# Refining a minibinder against a bacterial epimerase

The target is bacterial N-acetyl-alpha-D-glucosaminyl-diphospho-ditrans, octacis-undecaprenol 4-epimerase.

Target sequence: MLTILGGSGFIGTRLANQLASQHIDFKIIDIKKSQLHPDKWLFGDVTKAETLLEPLKDASIIINLAAQHQDNVHPTSLYYDVNVDGAKNVCQVAEQLNIKQIIFTSSVAVYGFVAQETGEDGKFQPFNDYGKSKLAAEQVYDGWQAKDSQRTLVTIRPTVVFGEGNRGNVYNLFRQIAAGRFLMIGSGNNQKSMAYVENVAAFLYFVTQLKAGRHIFNYVDKPDFTMNQLTEIICLALQKQKSDLRIPYSLGLLAGYGFDLLAKIMGKNFPVSSIRVKKFCARTQFKSNTIAETGFEAPVTLAKGIENTVQFEFKHH

Starting binder sequence: MALVTAYIHAFGLILYRYLRRKAAEAGEPDTEESRRRDMRHALRVVDHLQHWVRHGDSPDNYA

The predicted pose of the binder on its target:
């Protein structure tokens, strides 16, 4: 039995949709009931190992999507409670129930800020609690696999995942472009890796076939579009004319630093800042050195995934 | 909020002067039409910044 921890969330729901369409048996274990698959849902809390024993008793494969990943979460111990202590509890229960196969979603956040296109051999420099807790969780699962050569561990480090119903940073970009409130800062030639949720879900199922051992994958959908290419794809999908409104990077920074100063003077936060400008203009690229060896082929091109998402979210009904 | 509005308009003037300098460096004639084009561009940026401040929208970065 395939069992999805955190299966009521964004990625878990898309994975469950794909499994259901292929008539594959699965269960969802989550603190929240699955909206689309309530008949497959069982309650379980990764921070409380005792809640996992009954729902996992018939599991042969654990796909762990449970994570704390929102920015500015307080207390910050929640990142470690869910991601690290959750990993320890999952490994403990897997050992008790003799479950030999774990698929864990990590993140490219374990690499931190990357100056160049980064593969699975990339240096670990996490700068926030999310990235640090994901890396620590990887180490917990690594220890579990190392105890028994018959155990299969797959660690997947996706880049930013987008798609229908998600409300993260990619959605915010899409919304700004769709609303005609998009201003390009800088050349727009910076490239950013991303992953479409249907492809991430397809890969999660695909890796259930891998043999005993330790497997590590970055997940990214290629090509890495520039910001200029991304805006063009979105505008074409929505039948909208691409805006040519832009400012150079140096003036974007001037605007951001001015708002930083005003924030200090007035004791309030502004939605524009120097750090937001720097992040917008940064190049952030990942690759996988290992996926090609598996024979995996993503079912949806990145461009088509963007088109599907923006038409779902912003097509007038 | 007078300070925020004053800063945004000062930034718009800085942007306009930058666009005029860049046009001159490119050899464009200094015509009323080219000045209106660049002023319109700067005013559109001012409008976007005011909207972002007023409504909490901003340029976002994705990982």
């Amino acid at each position: 039995m395939l069992t999805i921890l955190g299966g009521s969330g964004f990625i878990g729901t898309r994975l469950a949709n794909q499994l259901a369409s292929q008539h594959i048996d699965f269960k969802i274990i989550d603190i929240k009931k699955s909206q689309l698959h309530p008949d497959k849902w069982l309650f379980g809390d990764v921070t409380k190992a005792e809640t996992l024993l009954e729902p996992l008793k018939d599991a042969s494969i654990i796909i762990n999507l449970a994570a704390q990943h929102q920015d500015n979460v307080h207390p910050t111990s929640l990142y470690y409670d869910v991601n690290v202590d959750g990993a320890k509890n999952v490994c403990q229960v897997a050992e008790q129930l003799n479950i030999k196969q774990i698929i864990f979603t990590s993140s490219v956040a374990v690499y931190g800020f990357v100056a160049q296109e980064t593969g699975e051999d990339g240096k670990f420099q996490p700068f926030n609690d999310y990235g640090k807790s994901k890396l620590a969780a990887e180490q917990v699962y690594d220890g579990w696999q190392a105890k028994d050569s018959q155990r299969t561990l797959v660690t997947i480090r996706p880049t930013v995942v987008f798609g229908e119903g998600n409300r993260g940073n990619v959605y915010n970009l899409f919304r700004q472009i769709a609303a005609g409130r998009f201003l390009m800062i800088g050349s727009g030639n910076n490239q950013k890796s991303m992953a479409y949720v249907e492809n991430v879900a397809a890969f999660l199922y695909f890796v259930t076939q891998l043999k005993a051992g330790r497997h590590i994958f970055n997940y990214v959908d290629k090509p890495d579009f520039t910001m200029n290419q991304l805006t063009e794809i979105i505008c074409l999908a929505l039948q909208k004319q691409k805006s040519d409104l832009r400012i150079p990077y140096s003036l974007g920074l001037l605007a951001g630093y001015g708002f930083d100063l005003l924030a200090k003077i007035m004791g309030k936060n502004f939605p524009v800042s120097s750090i937001r400008v720097k992040k917008f203009c940064a190049r952030t690229q990942f690759k996988s050195n290992t996926i090609a060896e598996t024979g995996f082929e993503a079912p949806v091109t990145l461009a088509k995934g963007i088109e599907n998402t923006v038409q779902f979210e912003f097509k007038h009904h | 909020m007078a300070l925020v509005t004053a800063y945004i308009h000062a930034f718009g003037l800085i942007l306009y002067r930058y666009l005029r300098r860049k046009a001159a460096e490119a050899g464009e004639p200094d015509t009323e039409e080219s000045r209106r084009r660049d002023m319109r561009h700067a005013l559109r940026v001012v409008d976007h910044l005011q909207h972002w401040v007023r409504h909490g929208d901003s340029p976002d970065n994705y990982a």

All structures and mutation effects here are inferred from computational predictions, not measured.

## Design 1: W52D and Y62F

Binder W52, on helix 2, packs against target L183 and V272. Binder Y62, in the terminal loop, sits among target residues including V170, L173 and M227.

Predicted affinity falls sharply, so the starting sequence remains the working design. No reliable bound structure emerges, leaving no contacts to explain the loss.

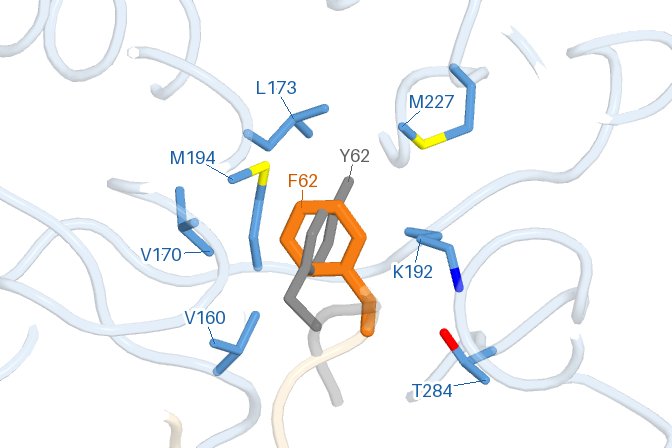
Y62F near target V170, L173 and M227, with the old side chain gray, the new one orange and target residues blue. These views use one predicted model apiece and draw its polar contacts as dashes; the text counts only contacts that most of the models share.

## Design 2: V53R and N61R

V53 on helix 2 touches target F259 and F270, while loop residue N61 rests against target K279.

With both arginines, predicted affinity falls. R53 only grazes the target, and R61 finds no lasting partner. Positive charge may suit neither the aromatic patch nor the nearby lysine.

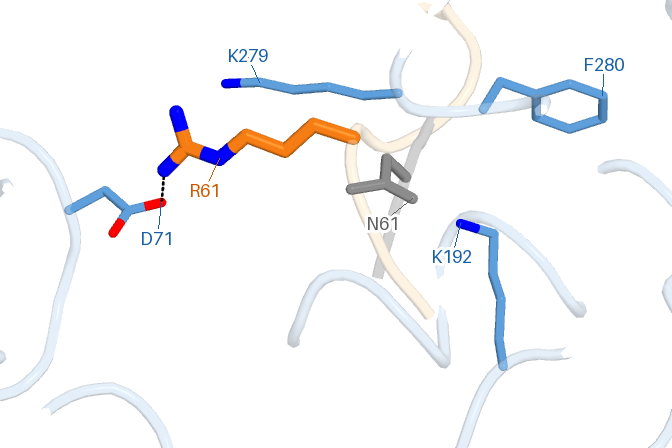
N61R beside target K192, K279 and F280.

## Design 3: V45A and D60A

On helix 2, V45 meets target L183, L245 and I247. In the loop, D60 touches target N172.

Predicted affinity falls. A45 merely brushes target L245, A60 contacts target R276, and binder H51 and S58 each lose a hydrogen bond. Thinner hydrophobic packing at position 45 is one plausible cause.

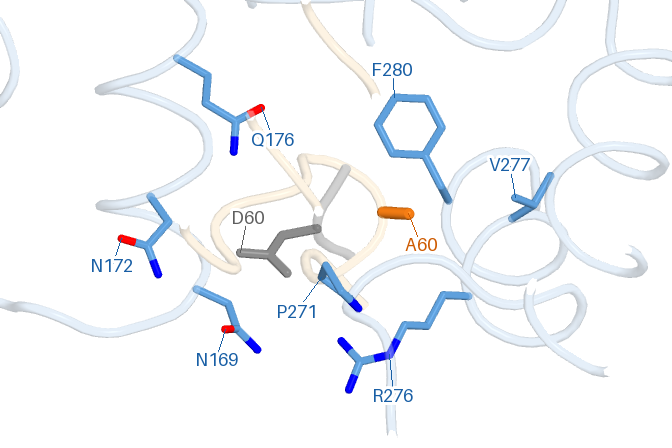
D60A with target N172 and R276.

## Design 4: I8F and V53F

I8 on helix 1 and V53 on helix 2 share target F259, and V53 also reaches target F270.

The result is a steep fall in predicted affinity. Both phenylalanines keep those partners, but binder V4 trades target M266 and F270 for L262. Two added rings may crowd this patch and displace helix 1.

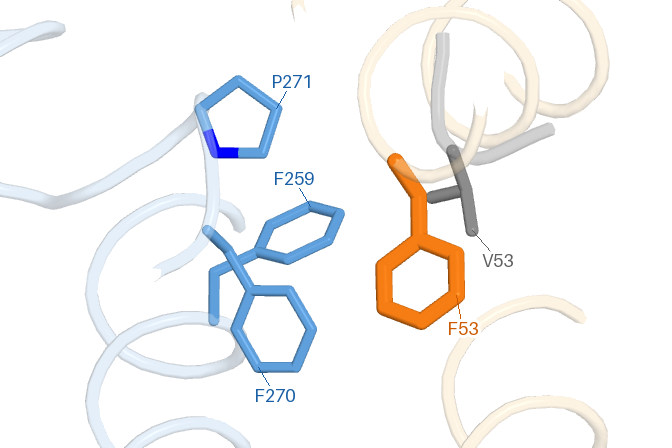
V53F beside target F259, F270 and P271.

## Design 5: Y7F and Y62F

Each mutation removes a hydroxyl. Y7 on helix 1 hydrogen-bonds to the target backbone at L254 and A255, and Y62 occupies the pocket around target V170 and M227.

Predicted affinity rises, and this becomes the working design. F7 lies against target A255, G258, F259 and L262, F62 gains target M194, and binder D47 forms a salt bridge with target R181. Both ring sites are largely nonpolar, which may favor phenylalanine, though the mutations' contributions cannot be separated.

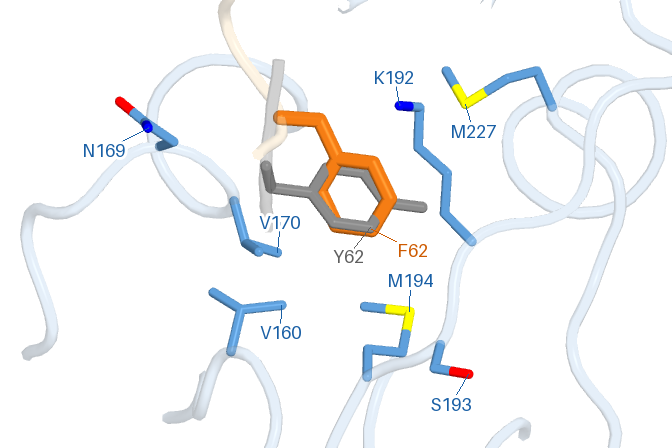
Y62F among target V170, K192, M194 and M227.

## Design 6: W52D and N61K

W52 covers target L183 and V272, whereas N61 now only skims target N169 and F280.

Predicted affinity is essentially unchanged, and neither mutation is kept. D52 makes little contact, while K61 hydrogen-bonds through its backbone to target N169. That gain may offset lost packing, or the tryptophan may contribute little here. The contacts do not explain the contrast with Design 1.

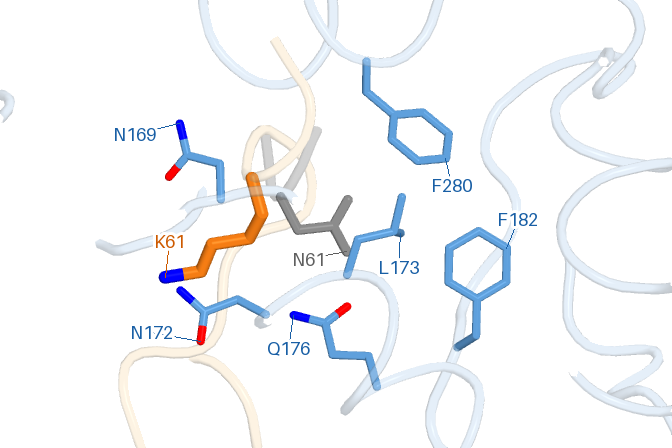
N61K near target N169 and F280.

## Design 7: H48R and N61D

H48 on helix 2 touches target R181 and L245 and hydrogen-bonds to the former's backbone. N61 lies loosely by target N169 and F280.

Predicted affinity holds about level, so the working design stays. D61 forms a salt bridge with target K279, but R48 brings positive charge beside target R181, which loses its bridge to binder D47. These effects may cancel.

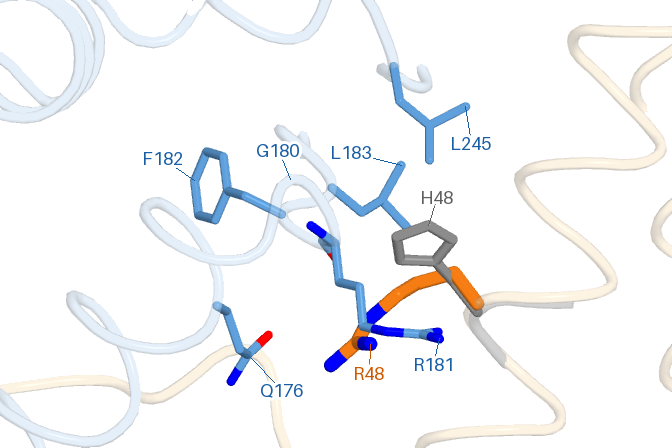
H48R with target R181, L183 and L245.

## Design 8: V4A and I8A

Near the start of helix 1, V4 contacts target M266 and F270, and I8 contacts target F259.

Predicted affinity falls when both are shortened. A4 retains only target F270 and A8 has no stable contact, although binder L3 picks up target M266. Alanine is probably too small to cover this hydrophobic surface.

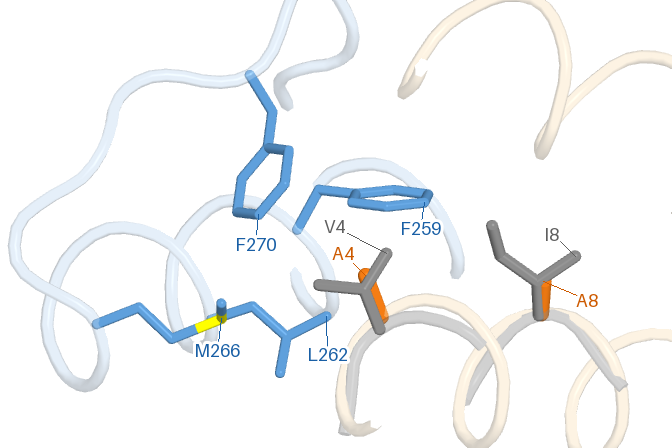
V4A and I8A facing target F259, M266 and F270.

## Design 9: I8P and F62L

I8 leans on target F259, while F62 meets target V160, V170, K192, M194 and M227.

This pair brings a fall in predicted affinity. P8 loses steady contact, and L62 reaches only target V170, L173 and K192. Proline may distort helix 1, and leucine may underfill the pocket.

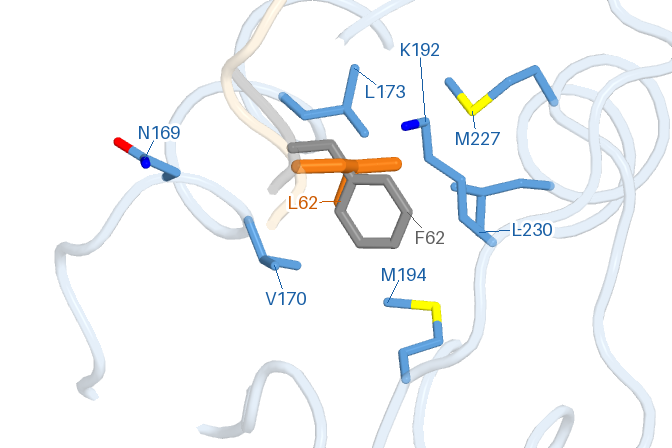
F62L among target V170, L173, K192 and M227.

## Design 10: F7Y and F11I

Both positions face the same target helix, F7 between target A255 and L262, and F11 against target L251, L254 and A255.

Predicted affinity falls. Y7 regains a hydrogen bond to the backbone of target L254, but binder residues 11 and 14 stop packing against that leucine. The bond apparently cannot make up for the altered packing, though either mutation could be responsible.

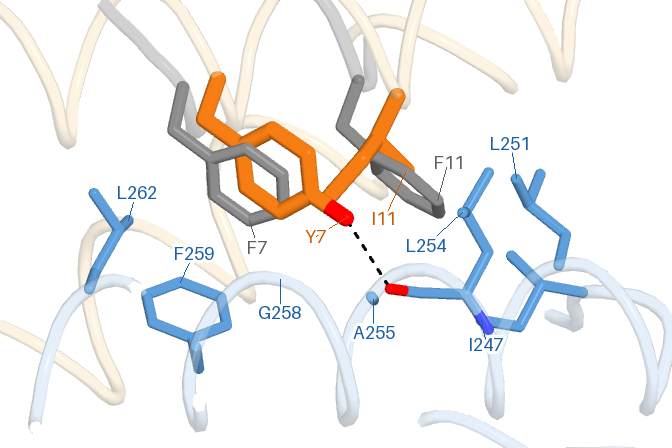
F7Y and F11I along target L251, L254, A255 and F259.

## Design 11: H51Y and W52Y

On helix 2, H51 hydrogen-bonds to target R181, and W52 rests on target L183 and V272.

Predicted affinity rises, and both tyrosines enter the working design. Y51 stays against target R181 without the hydrogen bond. Y52 keeps the tryptophan's partners and adds hydrogen bonds to the target backbone at R181 and L183. Combining a ring with a well-placed hydroxyl plausibly helps, although Y51 may also contribute.

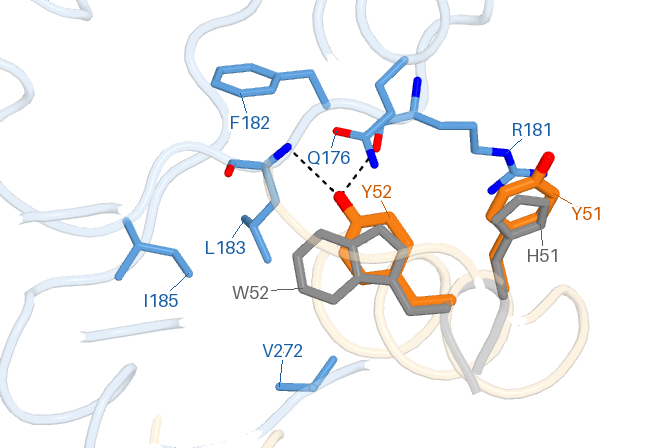
H51Y and W52Y beside target R181, L183 and V272.

## Design 12: F7R and P59H

F7 spans target A255, G258, F259 and L262, and loop residue P59 touches target I185.

A large fall in predicted affinity follows. R7 keeps only target L262. H59 gains contacts, including target L183, but binder Y52 stops packing there. Charge on a nonpolar surface and competition with Y52 are both possible causes.

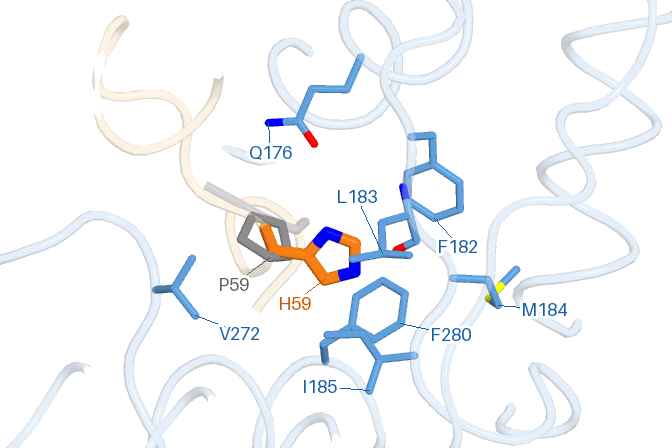
P59H among target F182, L183, I185 and F280.

## Design 13: I8R and Y52H

I8 contacts target F259, while Y52 bonds to the target backbone at R181 and L183.

Predicted affinity falls steeply. R8 has no consistent partner, and H52 makes only glancing contacts, without those bonds. Histidine may be too short to replace the tyrosine, and arginine seems a poor match for the aromatic patch.

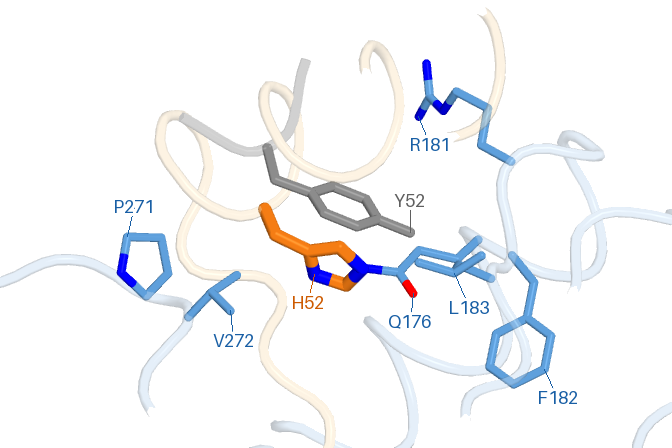
Y52H near target R181, L183 and V272.

## Design 14: F7E and L15Q

F7 lies across the target helix around G258. Farther along binder helix 1, L15 touches target I247 and L251.

With these polar replacements, predicted affinity falls. E7 loses target A255 and F259, and Q15 loses target L251 while hydrogen-bonding to the backbone of target R246. The new bond probably cannot repay the lost hydrophobic burial.

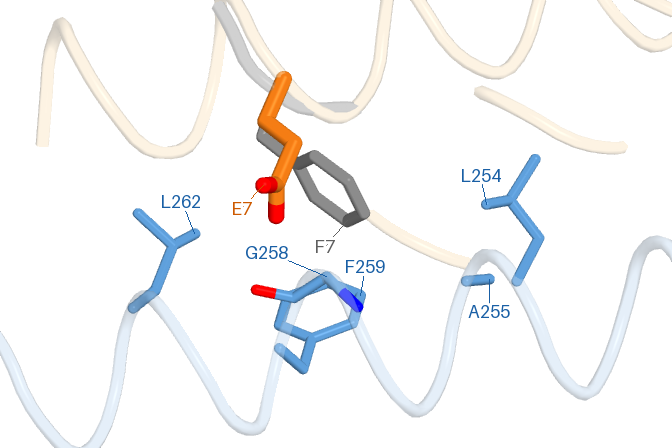
F7E against target G258, F259 and L262.

## Design 15: R44N and D60E

R44 on helix 2 hydrogen-bonds to target S243, pairs with target D244 and touches target L245. D60 has only faint contact with target N169 and F280.

Predicted affinity stays about the same, and the pair is not retained. N44 keeps only target L245, while E60 reaches target N169, N172 and L173. Either the changes balance or the arginine's polar contacts matter little.

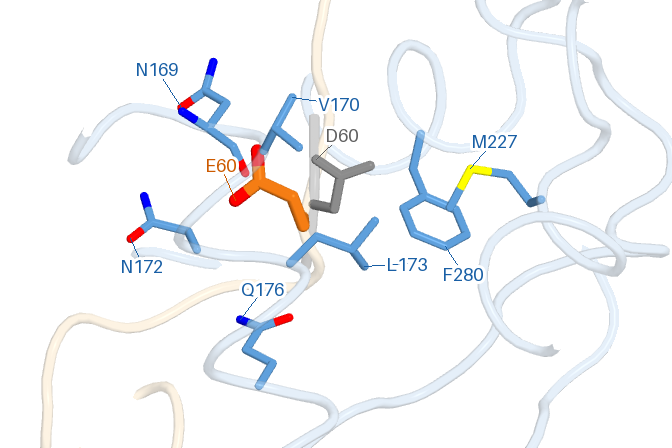
D60E beside target N169, N172 and L173.

## Design 16: D60L and A63Q

D60 scarcely engages target N169 and F280, and A63, at the binder's C terminus, has no stable contact.

Predicted affinity rises, making this the working design. L60 nestles against target I185, V272, R276 and F280. Q63 touches target K279 and hydrogen-bonds through its backbone to target K192 and T284. Hydrophobic burial and a secured chain end may together anchor the loop.

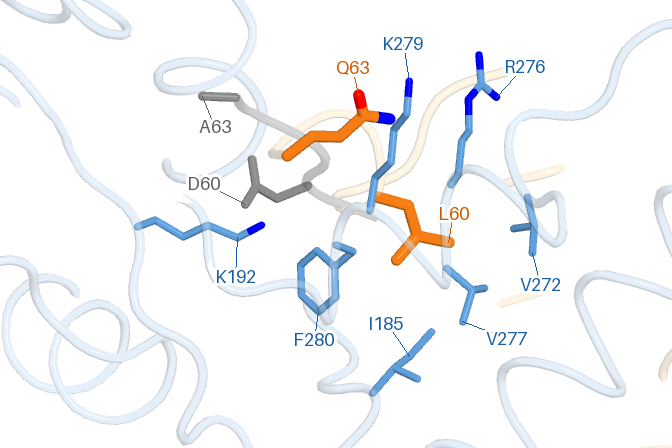
D60L and A63Q with target I185, K192, V272, K279 and F280.

## What the predictions favor

Design 16 is the best overall, with predicted affinity far above that of the start. It carries Y7F, H51Y, W52Y, D60L, Y62F and A63Q.

Final binder sequence: MALVTAFIHAFGLILYRYLRRKAAEAGEPDTEESRRRDMRHALRVVDHLQYYVRHGDSPLNFQ

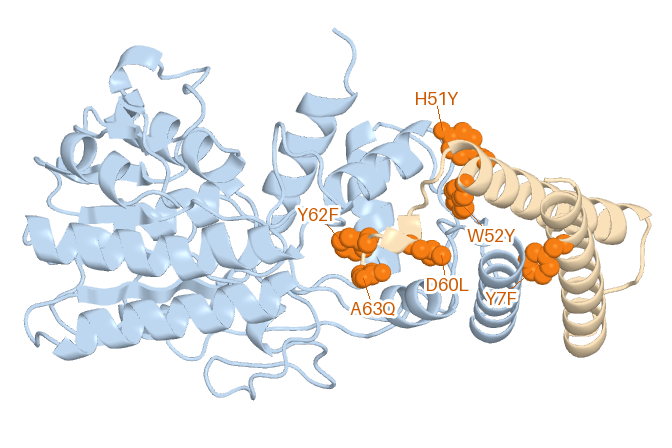
The final complex, with the target pale blue, the binder pale orange and side chains that differ from the start as orange spheres.

Because mutations come in pairs, preferences at single positions are inferences. On helix 1, the predictions favor a hydrophobic face against the target surface from I247 to F270: phenylalanines at binder positions 7 and 11, supported by aliphatic V4, I8 and L15. Designs that shrink these residues or introduce charge or proline fare worse, as does placing phenylalanine at both 8 and 53.

On helix 2, they favor valines at 45 and 53 and tyrosines at 51 and 52, with Y52 reaching the target backbone. In the loop, they favor keeping P59, with leucine at 60, phenylalanine in the pocket at 62 and glutamine at 63.

Binder positions 44, 48 and 61 tolerate some polar substitutions without predicted gain. Overall, the modelled target prefers closely fitted nonpolar side chains, supplemented by hydrogen bonds that preserve packing, and disfavors charge or excess bulk on its hydrophobic patches.